The target is a cupin type-2 domain-containing protein.

Target sequence: MAIPHVTPGQAIDIRPSADDPDGARTVALFKSRDLEVMRLVLTAGKALPPHKVAHEITIQCISGALAVTTDAGRHQLQAGQLLYLDREAVHDVLALEDAMALVTVVLP

Starting antibody Fv, with each chain numbered sequentially: VH: QVQLQQSGADLVRPGASVKLSCTASGFDITFYNMHWVKQRPEQGLEWIGRISLYIRTIKYAPKFQDKATLTADTSSNTAYLQLSSLTSEDTAVYYCGRLGHSDSWGQGTTLTVSS VL: DIVMTQSQKLMSTSVGDRVSITCKASQIVDSNVAWYQQKPGQSPKPLIYLASYRHTGVPDRFTGSGSGTDFTLTINNVQSDDLADYFCLQHYSDPFTFGAGTKLELK

Computed backbone of the complex, before any changes:
């Protein structure tokens, strides 16, 4: 797991590369002392299996739409929308269409 | 208010190509998947493919792989379906839209391929 | 390709009835099924997504259920405005595929 270090204040480009032969893919963007941020890409119908993280996370949908399922129910997240999940929430993520999201994980 | 306006009905000769358009208002096609669907009375609804502009992927149903080309122009917020080597089997109504979880479909474009 | 089978091509009903339209997938599609209504000369109108969630503006009398391979669209208290063709769609795996449709008509 080689996650690049970025300097605080350094901008990083989250946009897909035009040169990627298979289109955009999931990548780790950075990990700091308190945060891990990744760009999540899922093809329509694909899901991440249920999992949980120790602290709160945010999921910001950039493109497409996702369904996030927790014990409290299923929540739709479209382009331009953001939700957060409480610490230790069990959740899965299903792509309702080809989707890209920015996921921020608070670290212990 | 979300709207998808498709180009008007077209009458074309066999062997030609045609480019159908689908202009969106109320949302930016850059950030959504745009699908195309063919409808004939005896064959029902057939998924042609989708273009996912931000993610930079295009997917085609196998039977349309050599027939259809999906493109888009983000500056005009317009998706396009190009159909090549037209035959009478391409006579149909063509819809653009978002599928599955969207309430956005265009009004359809009737294409008639006449020998 | 995943085949979506709507075994009833035509269903006759009366205003006020409860009608169930079925759709069976040839493979597991989890809950990635949508339902559409189409009237003559119109584009399909979305009703249900993810097997059971109503689109905005769809009356409560339309309900979707099922998961895996067996899916049902139920229309309670059928009204004359509900007379149309109904299609299922799986959006679990490429290529996306539609059912052949079920026509609902008055008896």
């Amino acid at each position: 797991m080689a996650i690049p270090h970025v300097t605080p204040g350094q901008a990083i480009d989250i946009r897909p590369s035009a040169d990627d032969p298979d289109g955009a893919r999931t990548v780790a963007l950075f990990k700091s002392r308190d945060l891990e941020v990744m760009r999540l890409v899922l093809t329509a119908g694909k899901a991440l299996p249920p999992h949980k993280v120790a602290h709160e996370i945010t999921i910001q949908c950039i493109s497409g739409a996702l369904a996030v399922t927790t014990d409290a129910g299923r929540h739709q997240l479209q382009a331009g929308q953001l939700l957060y999940l409480d610490r230790e929430a069990v959740h899965d993520v299903l792509a309702l269409e080809d989707a890209m999201a920015l996921v921020t994980v608070v670290l212990p | 208010q979300v709207q998808l306006q498709q180009s008007g009905a077209d009458l074309v000769r066999p062997g030609a190509s045609v480019k159908l358009s689908c202009t969106a208002s109320g949302f930016d096609i850059t950030f959504y998947n745009m699908h195309w669907v063919k409808q004939r009375p005896e064959q029902g609804l057939e998924w042609i493919g989708r273009i996912s502009l931000y993610i930079r992927t295009i997917k085609y149903a196998p039977k349309f792989q050599d027939k259809a080309t999906l493109t888009a122009d983000t500056s005009s917020n317009t998706a396009y379906l190009q159909l090549s080597s037209l035959t009478s089997e391409d006579t149909a109504v063509y819809y653009c839209g978002r599928l599955g979880h969207s309430d956005s479909w265009g009004q359809g474009t009737t294409l008639t391929v006449s020998s | 390709d995943i085949v979506m089978t709507q075994s009833q091509k035509l269903m006759s009903t009366s205003v006020g009835d409860r009608v169930s339209i079925t759709c069976k997938a040839s493979q597991i599609v989890d809950s990635n099924v949508a339902w559409y209504q189409q009237k003559p000369g119109q584009s399909p109108k979305p009703l249900i997504y993810l097997a059971s969630y109503r689109h905005t503006g769809v009356p409560d009398r339309f309900t979707g259920s099922g998961s895996g391979t067996d899916f049902t669209l139920t229309i309670n208290n059928v009204q004359s405005d509900d007379l149309a063709d109904y299609f299922c769609l799986q959006h679990y795996s490429d290529p996306f595929t539609f059912g052949a449709g079920t026509k609902l008509e008055l008896k």

All structures and effects described here are computed predictions, plausible but never checked by measurement.

Should heavy Gly100Leu be adopted, the target is predicted to be held more tightly. Glycine at this CDR-H3 position makes no lasting contact, whereas leucine rests against target Leu96 and forms a backbone hydrogen bond with target Gln76. Covering one hydrophobic side chain with another probably helps. CDR-H2 also gains backbone hydrogen bonds to target Arg15, while a few contacts elsewhere lapse. This mutant becomes the template.

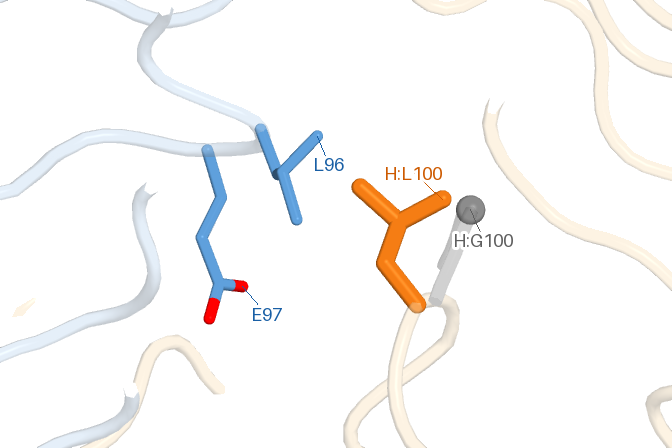
Heavy Gly100Leu beside target Leu96 and Glu97, with the old side chain gray, the new one orange and target residues blue. Here and below, any dashes link polar atoms that lie close in one sampled model; the discussion ignores those that don't recur across predictions.

Computed for heavy Tyr32Arg: essentially unaltered binding. The tyrosine in CDR-H1 lies against target Ala79. Arginine gives that up for a hydrogen bond to target Gln78 and a salt bridge with Glu97, but heavy His101 loses its own hold on Gln78. The gains and losses appear to cancel, and the template keeps tyrosine.

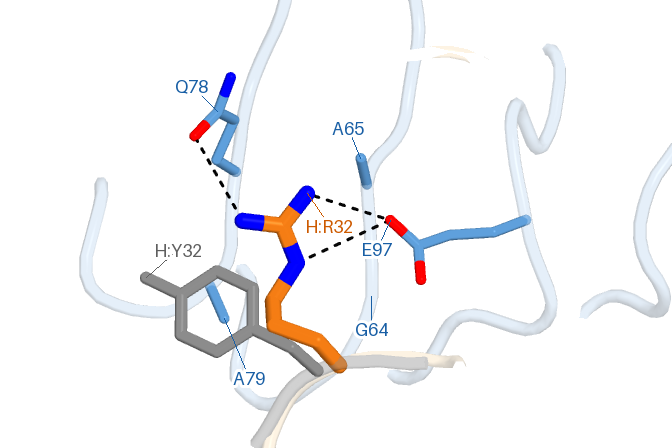
Heavy Tyr32Arg with target Gln78, Ala79 and Glu97.

Under heavy Tyr54Arg, heavy Arg56Thr and light Tyr49Ile together, predicted affinity drops sharply. In the template, heavy Tyr54 covers target Arg15, Ile62, Ser63 and Met100, heavy Arg56 touches Arg15 and Ala18, and light Tyr49 meets target Gln76. The mutant cannot be placed reliably on the target. Putting a positive charge on a partly hydrophobic patch beside Arg15 is a plausible cause, but the three effects cannot be separated. None is kept.

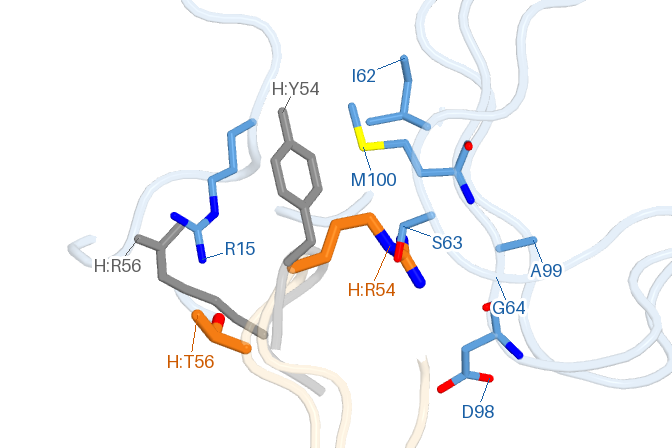
Heavy Tyr54Arg and Arg56Thr laid onto the template's pose, near target Arg15, Ile62, Ser63 and Met100.

Versus the template, the mutant with heavy Tyr54Phe, heavy Ile55Leu and light Asn32Asp is predicted to be a much weaker binder. Heavy Tyr54 and Ile55 normally share target Ser63 and Met100, with Ile55 also reaching Asp98 and Ala99, while light Asn32 only grazes target Gly45 and Leu94. The substitutions look mild: a lost hydroxyl, a shifted branch and an added charge. Even so, no dependable binding mode emerges, and the old contacts do not identify a culprit. The template stands.

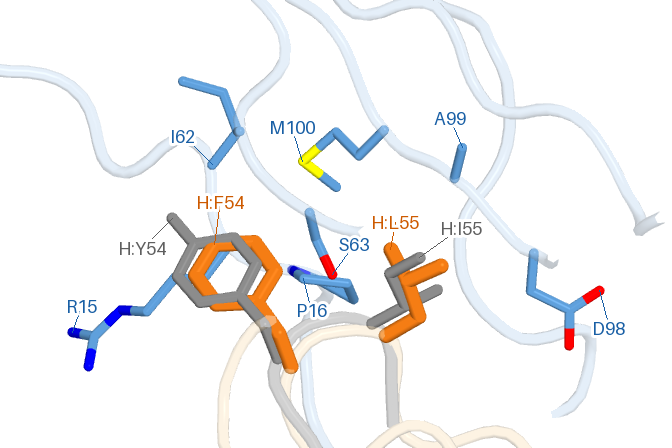
Heavy Tyr54Phe and Ile55Leu near target Arg15, Ile62, Ser63, Asp98 and Met100.

In the model, heavy Arg50Trp renders the binder far less sticky toward the target. This CDR-H2 arginine forms a salt bridge with target Asp98. Tryptophan still touches the aspartate but cannot balance its charge, and the backbone hydrogen bonds from heavy Leu53 and Tyr54 to target Arg15 disappear too. The charge pair seems to anchor the loop, so arginine stays.

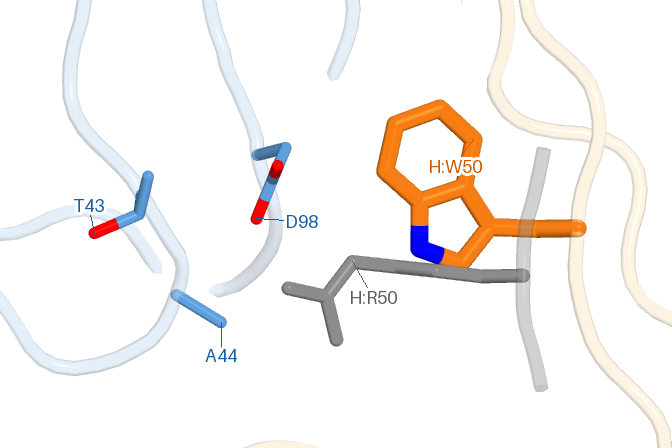
Heavy Arg50Trp with target Thr43, Ala44 and Asp98.

Next come heavy Thr30Leu, Ile55Tyr and Arg56Val, which together are expected to bind far more weakly than the template. Heavy Thr30 only brushes target Ser63, but Ile55 fits against the target's Asp98 to Met100 stretch, and Arg56 hydrogen-bonds to the backbone of target Pro16. The mutant has no trustworthy placement. Tyrosine may be too large at 55, or valine too short at 56, though neither is tested alone. All three are dropped.

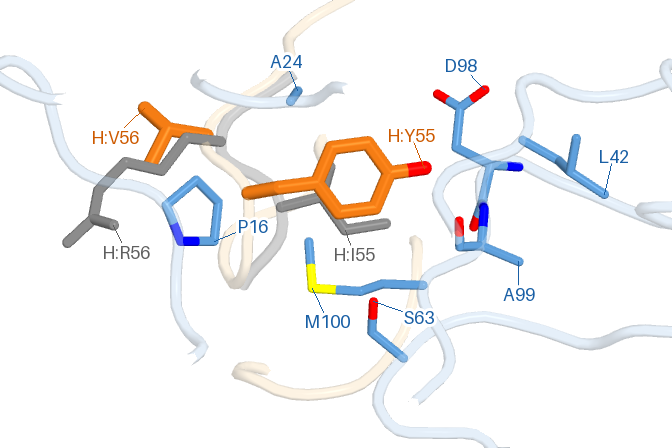
Heavy Ile55Tyr and Arg56Val near target Pro16, Ser63, Asp98, Ala99 and Met100.

Should heavy Phe31Leu, Arg56Phe and His101Tyr be adopted, the target is predicted to be held more weakly. Leucine keeps the backbone hydrogen bond to target Gly64 but loses the one to Ser63. Phenylalanine lies along target Pro16, Ser17 and Ala18, removing the like-charge encounter with Arg15 but also the hydrogen bond to Pro16. Tyrosine still bonds to target Glu97, though no longer to Gln78. The loss may be spread over several small changes, and the template is retained.

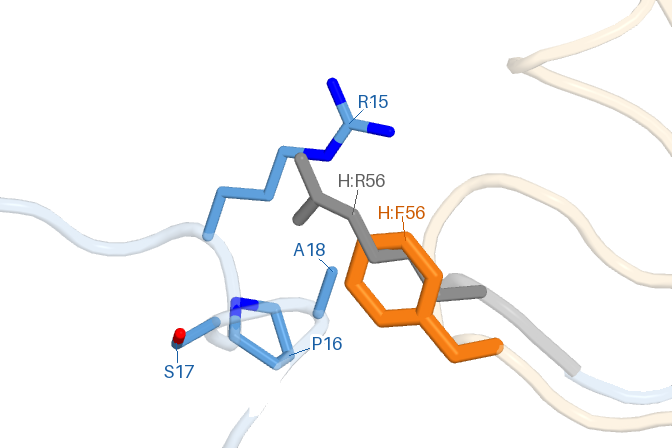
Heavy Arg56Phe along target Arg15, Pro16, Ser17 and Ala18.

Computed for heavy His101Phe: tighter binding. The CDR-H3 histidine hydrogen-bonds to target Gln78 and Glu97. Phenylalanine can do neither, yet its ring settles against both residues and Ala65, and heavy Asn33 regains a backbone hydrogen bond to Glu97. Exposed hydrogen bonds compete with water, so covering this surface may be worth more than bonding to it. Phe101 joins Leu100 in the template.

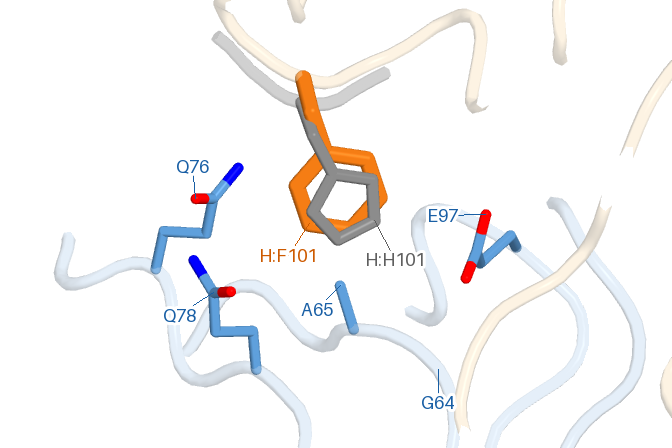
Heavy His101Phe with target Ala65, Gln78 and Glu97.

Under heavy Thr30Ile, Leu53Ile and Arg56Tyr, predicted affinity goes up. Position 30 remains marginal, and position 53 keeps its backbone hydrogen bond to target Arg15. The clearest change is at 56, where an arginine close to the equally positive Arg15 gives way to a tyrosine that hydrogen-bonds to it and lies against Arg15, Ser17 and Ala18. Heavy Arg98 also picks up target Gln78 and Glu97. Replacing repulsion with attraction is an appealing explanation, but the credit belongs to the set, and all three enter the template.

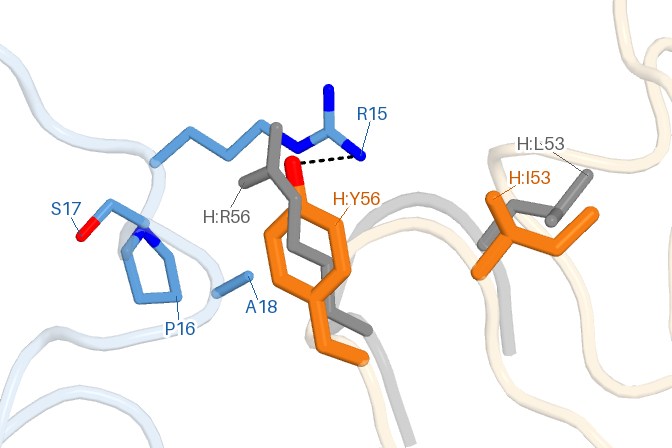
Heavy Arg56Tyr and Leu53Ile beside target Arg15, Pro16, Ser17 and Ala18.

Versus this template, heavy Leu100Tyr is probably the weaker binder in the model. Tyrosine keeps the contact with target Leu96, adds a hydrogen bond to its backbone and reaches Glu97. However, heavy Asn33 loses a hydrogen bond to Glu97, and heavy Arg98 lets go of both Glu97 and Gln78. The larger ring seems to disturb its neighbors. Leucine, which adds hydrophobic contact with less bulk, stays.

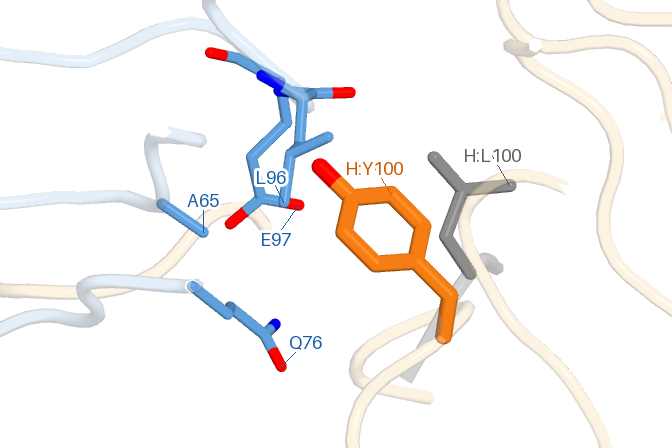
Heavy Leu100Tyr with target Leu96 and Glu97.

Heavy Phe31Asn is predicted to make the binder less sticky. Both residues form the same backbone hydrogen bond with target Gly64, so the direct contacts do not explain the drop. Heavy Arg98 loses target Gln78 and Glu97, and heavy Phe101 loses target Gln76, which hints that the ring helps position the surrounding loops. Phenylalanine is kept.

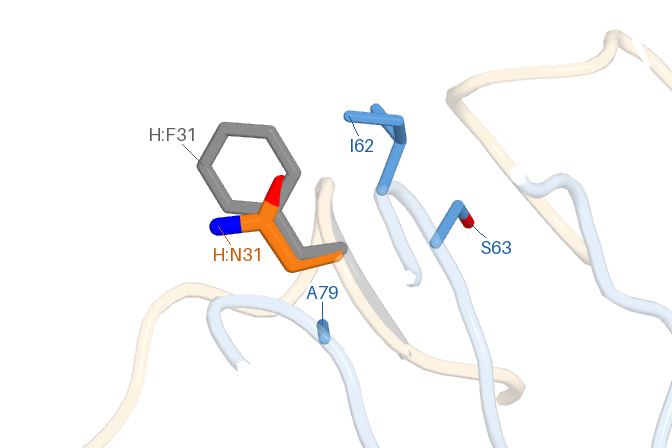
Heavy Phe31Asn near target Ile62, Ser63 and Ala79.

Light Asp94Glu, once evaluated, is expected to bind much more weakly than the template. The CDR-L3 aspartate hardly reaches target Thr43, while the longer glutamate presses against Ala44. Meanwhile heavy Arg98 loses its polar partners and heavy Leu100 leaves target Leu96. One extra methylene may shift how the whole Fv sits, although the local contact alone cannot account for so large a loss. Aspartate remains.

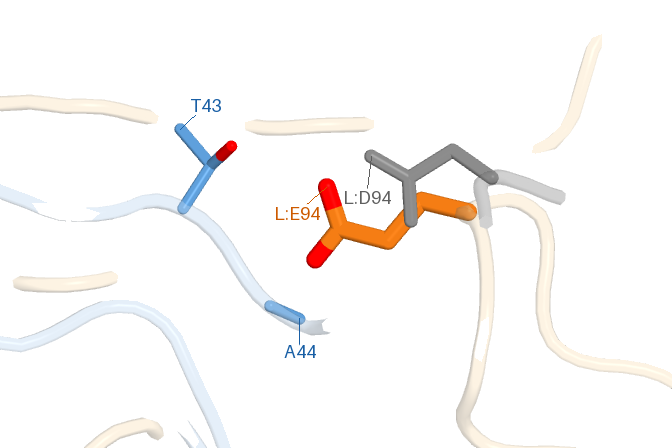
Light Asp94Glu beside target Thr43 and Ala44.

Should heavy Asn33Leu be adopted, the predicted hold on the target becomes far weaker. This CDR-H1 asparagine touches target Glu97 and Asp98, hydrogen-bonding to the former and to the backbone of the latter. Leucine is similar in size but has no side-chain donor or acceptor, and the mutant finds no convincing binding mode. This acidic loop apparently needs a polar partner here, so the template is unchanged.

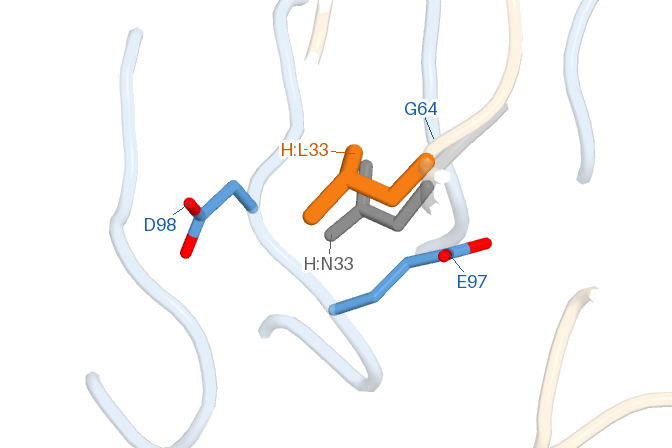
Heavy Asn33Leu near target Gly64, Glu97 and Asp98.

Computed for heavy Ser52Trp: weaker binding. Serine makes only glancing contact with target Asp98, whereas tryptophan spreads over Val41, Asp98, Ala99 and Met100 and hydrogen-bonds to Ser63. That comes at a price: heavy Ile55 leaves Asp98 and Met100, and heavy Thr57 loses its hydrogen bond to Asp98. The indole probably takes space that the rest of CDR-H2 uses better. Serine stays.

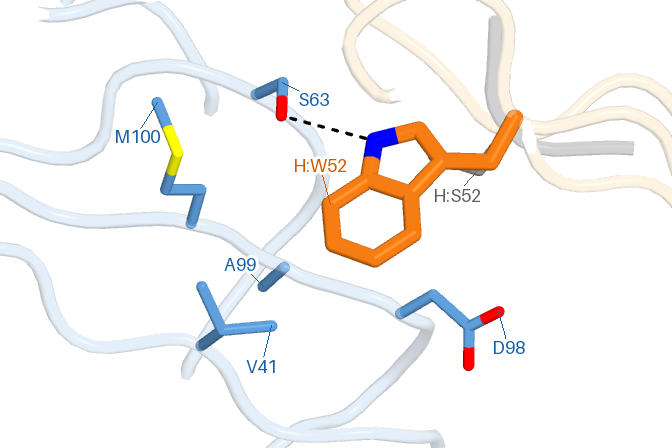
Heavy Ser52Trp with target Val41, Ser63, Asp98, Ala99 and Met100.

Under heavy Arg98Leu, modelled affinity goes down. This CDR-H3 arginine forms a salt bridge with target Glu97 and a hydrogen bond with Gln78, while leucine scarcely reaches Glu97. Heavy Asn33 also loses its hydrogen bonds to that glutamate. A new one from heavy His35 does not seem to replace the charge pair, and arginine is retained.

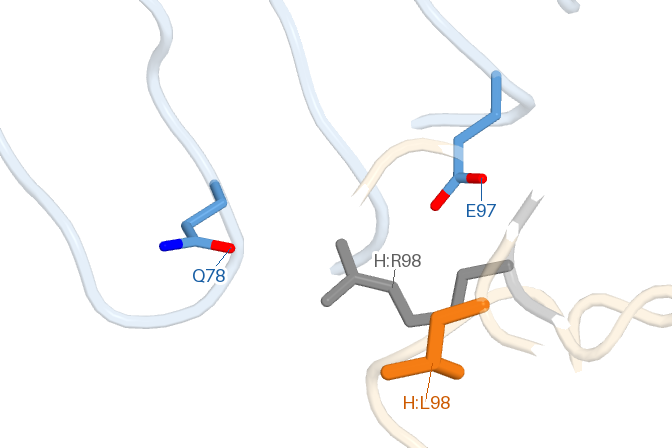
Heavy Arg98Leu with target Gln78 and Glu97.

Versus the template, heavy Tyr32Phe is predicted to be about an equally good binder. The ring still rests on target Ala79 and now touches Gln78 as well. The hydroxyl appears dispensable, and since arginine also made little difference earlier, this looks like a tolerant position. With nothing gained, tyrosine stays.

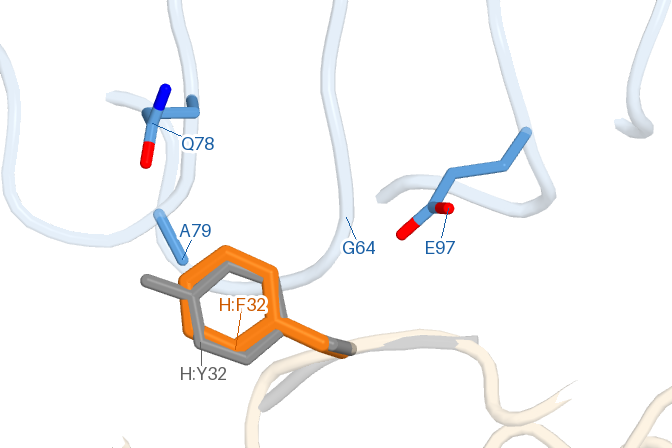
Heavy Tyr32Phe with target Gln78 and Ala79.

In the model, heavy Phe101Tyr leaves the binder roughly as sticky as before. Phenylalanine now contacts target Ala65, Gln76, Gln78, Leu96 and Glu97. Tyrosine keeps only Gln78 and Glu97 and adds a hydrogen bond to the glutamate, while heavy Asn33 loses its own bonds to it. This looks like an even trade, suggesting that either six-membered ring suits the site. The template keeps phenylalanine.

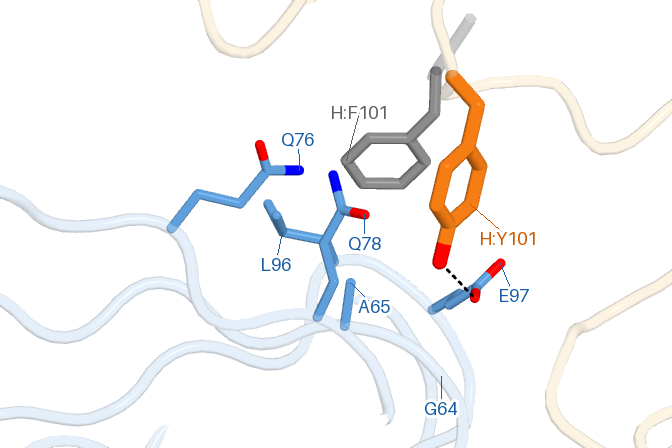
Heavy Phe101Tyr with target Ala65, Gln76, Gln78, Leu96 and Glu97.

Evaluated alone, heavy Ile55Leu is expected to bind about as strongly as the template. Leucine preserves the isoleucine's contacts with target Pro16, Asp98 and Met100 and adds Ala99. Either branching pattern seems to fit. That casts suspicion on heavy Tyr54Phe or light Asn32Asp in the earlier triple mutant, although the template has changed since then. Isoleucine is kept.

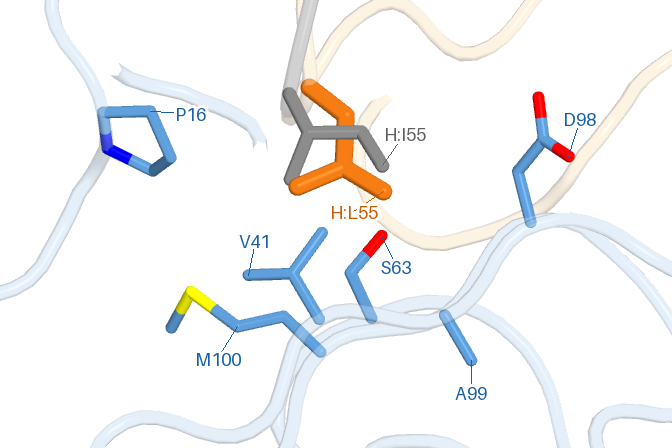
Heavy Ile55Leu with target Pro16, Asp98, Ala99 and Met100.

The best design overall carries heavy Thr30Ile, Leu53Ile, Arg56Tyr, Gly100Leu and His101Phe, with the light chain unchanged. It is predicted to bind far better than the starting antibody, with a confidently modelled interface.

Final sequence: VH: QVQLQQSGADLVRPGASVKLSCTASGFDIIFYNMHWVKQRPEQGLEWIGRISIYIYTIKYAPKFQDKATLTADTSSNTAYLQLSSLTSEDTAVYYCGRLLFSDSWGQGTTLTVSS VL: DIVMTQSQKLMSTSVGDRVSITCKASQIVDSNVAWYQQKPGQSPKPLIYLASYRHTGVPDRFTGSGSGTDFTLTINNVQSDDLADYFCLQHYSDPFTFGAGTKLELK

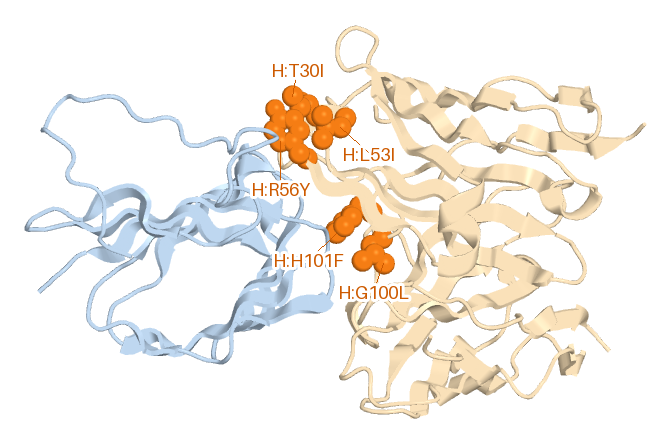
The final complex, with the target pale blue, the binder pale orange and the side chains that differ from the start as orange spheres.

For this target, the predictions favor polar partners for the acidic Glu97 and Asp98 loop: arginine at heavy 50 and 98, and asparagine at heavy 33. Beside it, they favor leucine at heavy 100 against target Leu96, and phenylalanine or tyrosine at heavy 101 over target Gln78 and Glu97. Light Tyr49, Leu50 and Tyr53 border this area, meeting target Arg74, Gln76, Leu94 and Leu96.

Around target Arg15 and Met100, the preferred arrangement has isoleucine or leucine at heavy 55, flanked by tyrosines at 54 and 56, though the evidence for both tyrosines comes from combined substitutions. Heavy 31 does best with its phenylalanine, while heavy 32 accepts several side chains.

The predictions argue against hydrophobic replacements at heavy 33, 50 and 98, large rings at heavy 52 and 100, a longer acid at light 94 and, more tentatively, positive charge beside target Arg15. Extra contacts tend not to pay when they displace those the neighboring residues already make.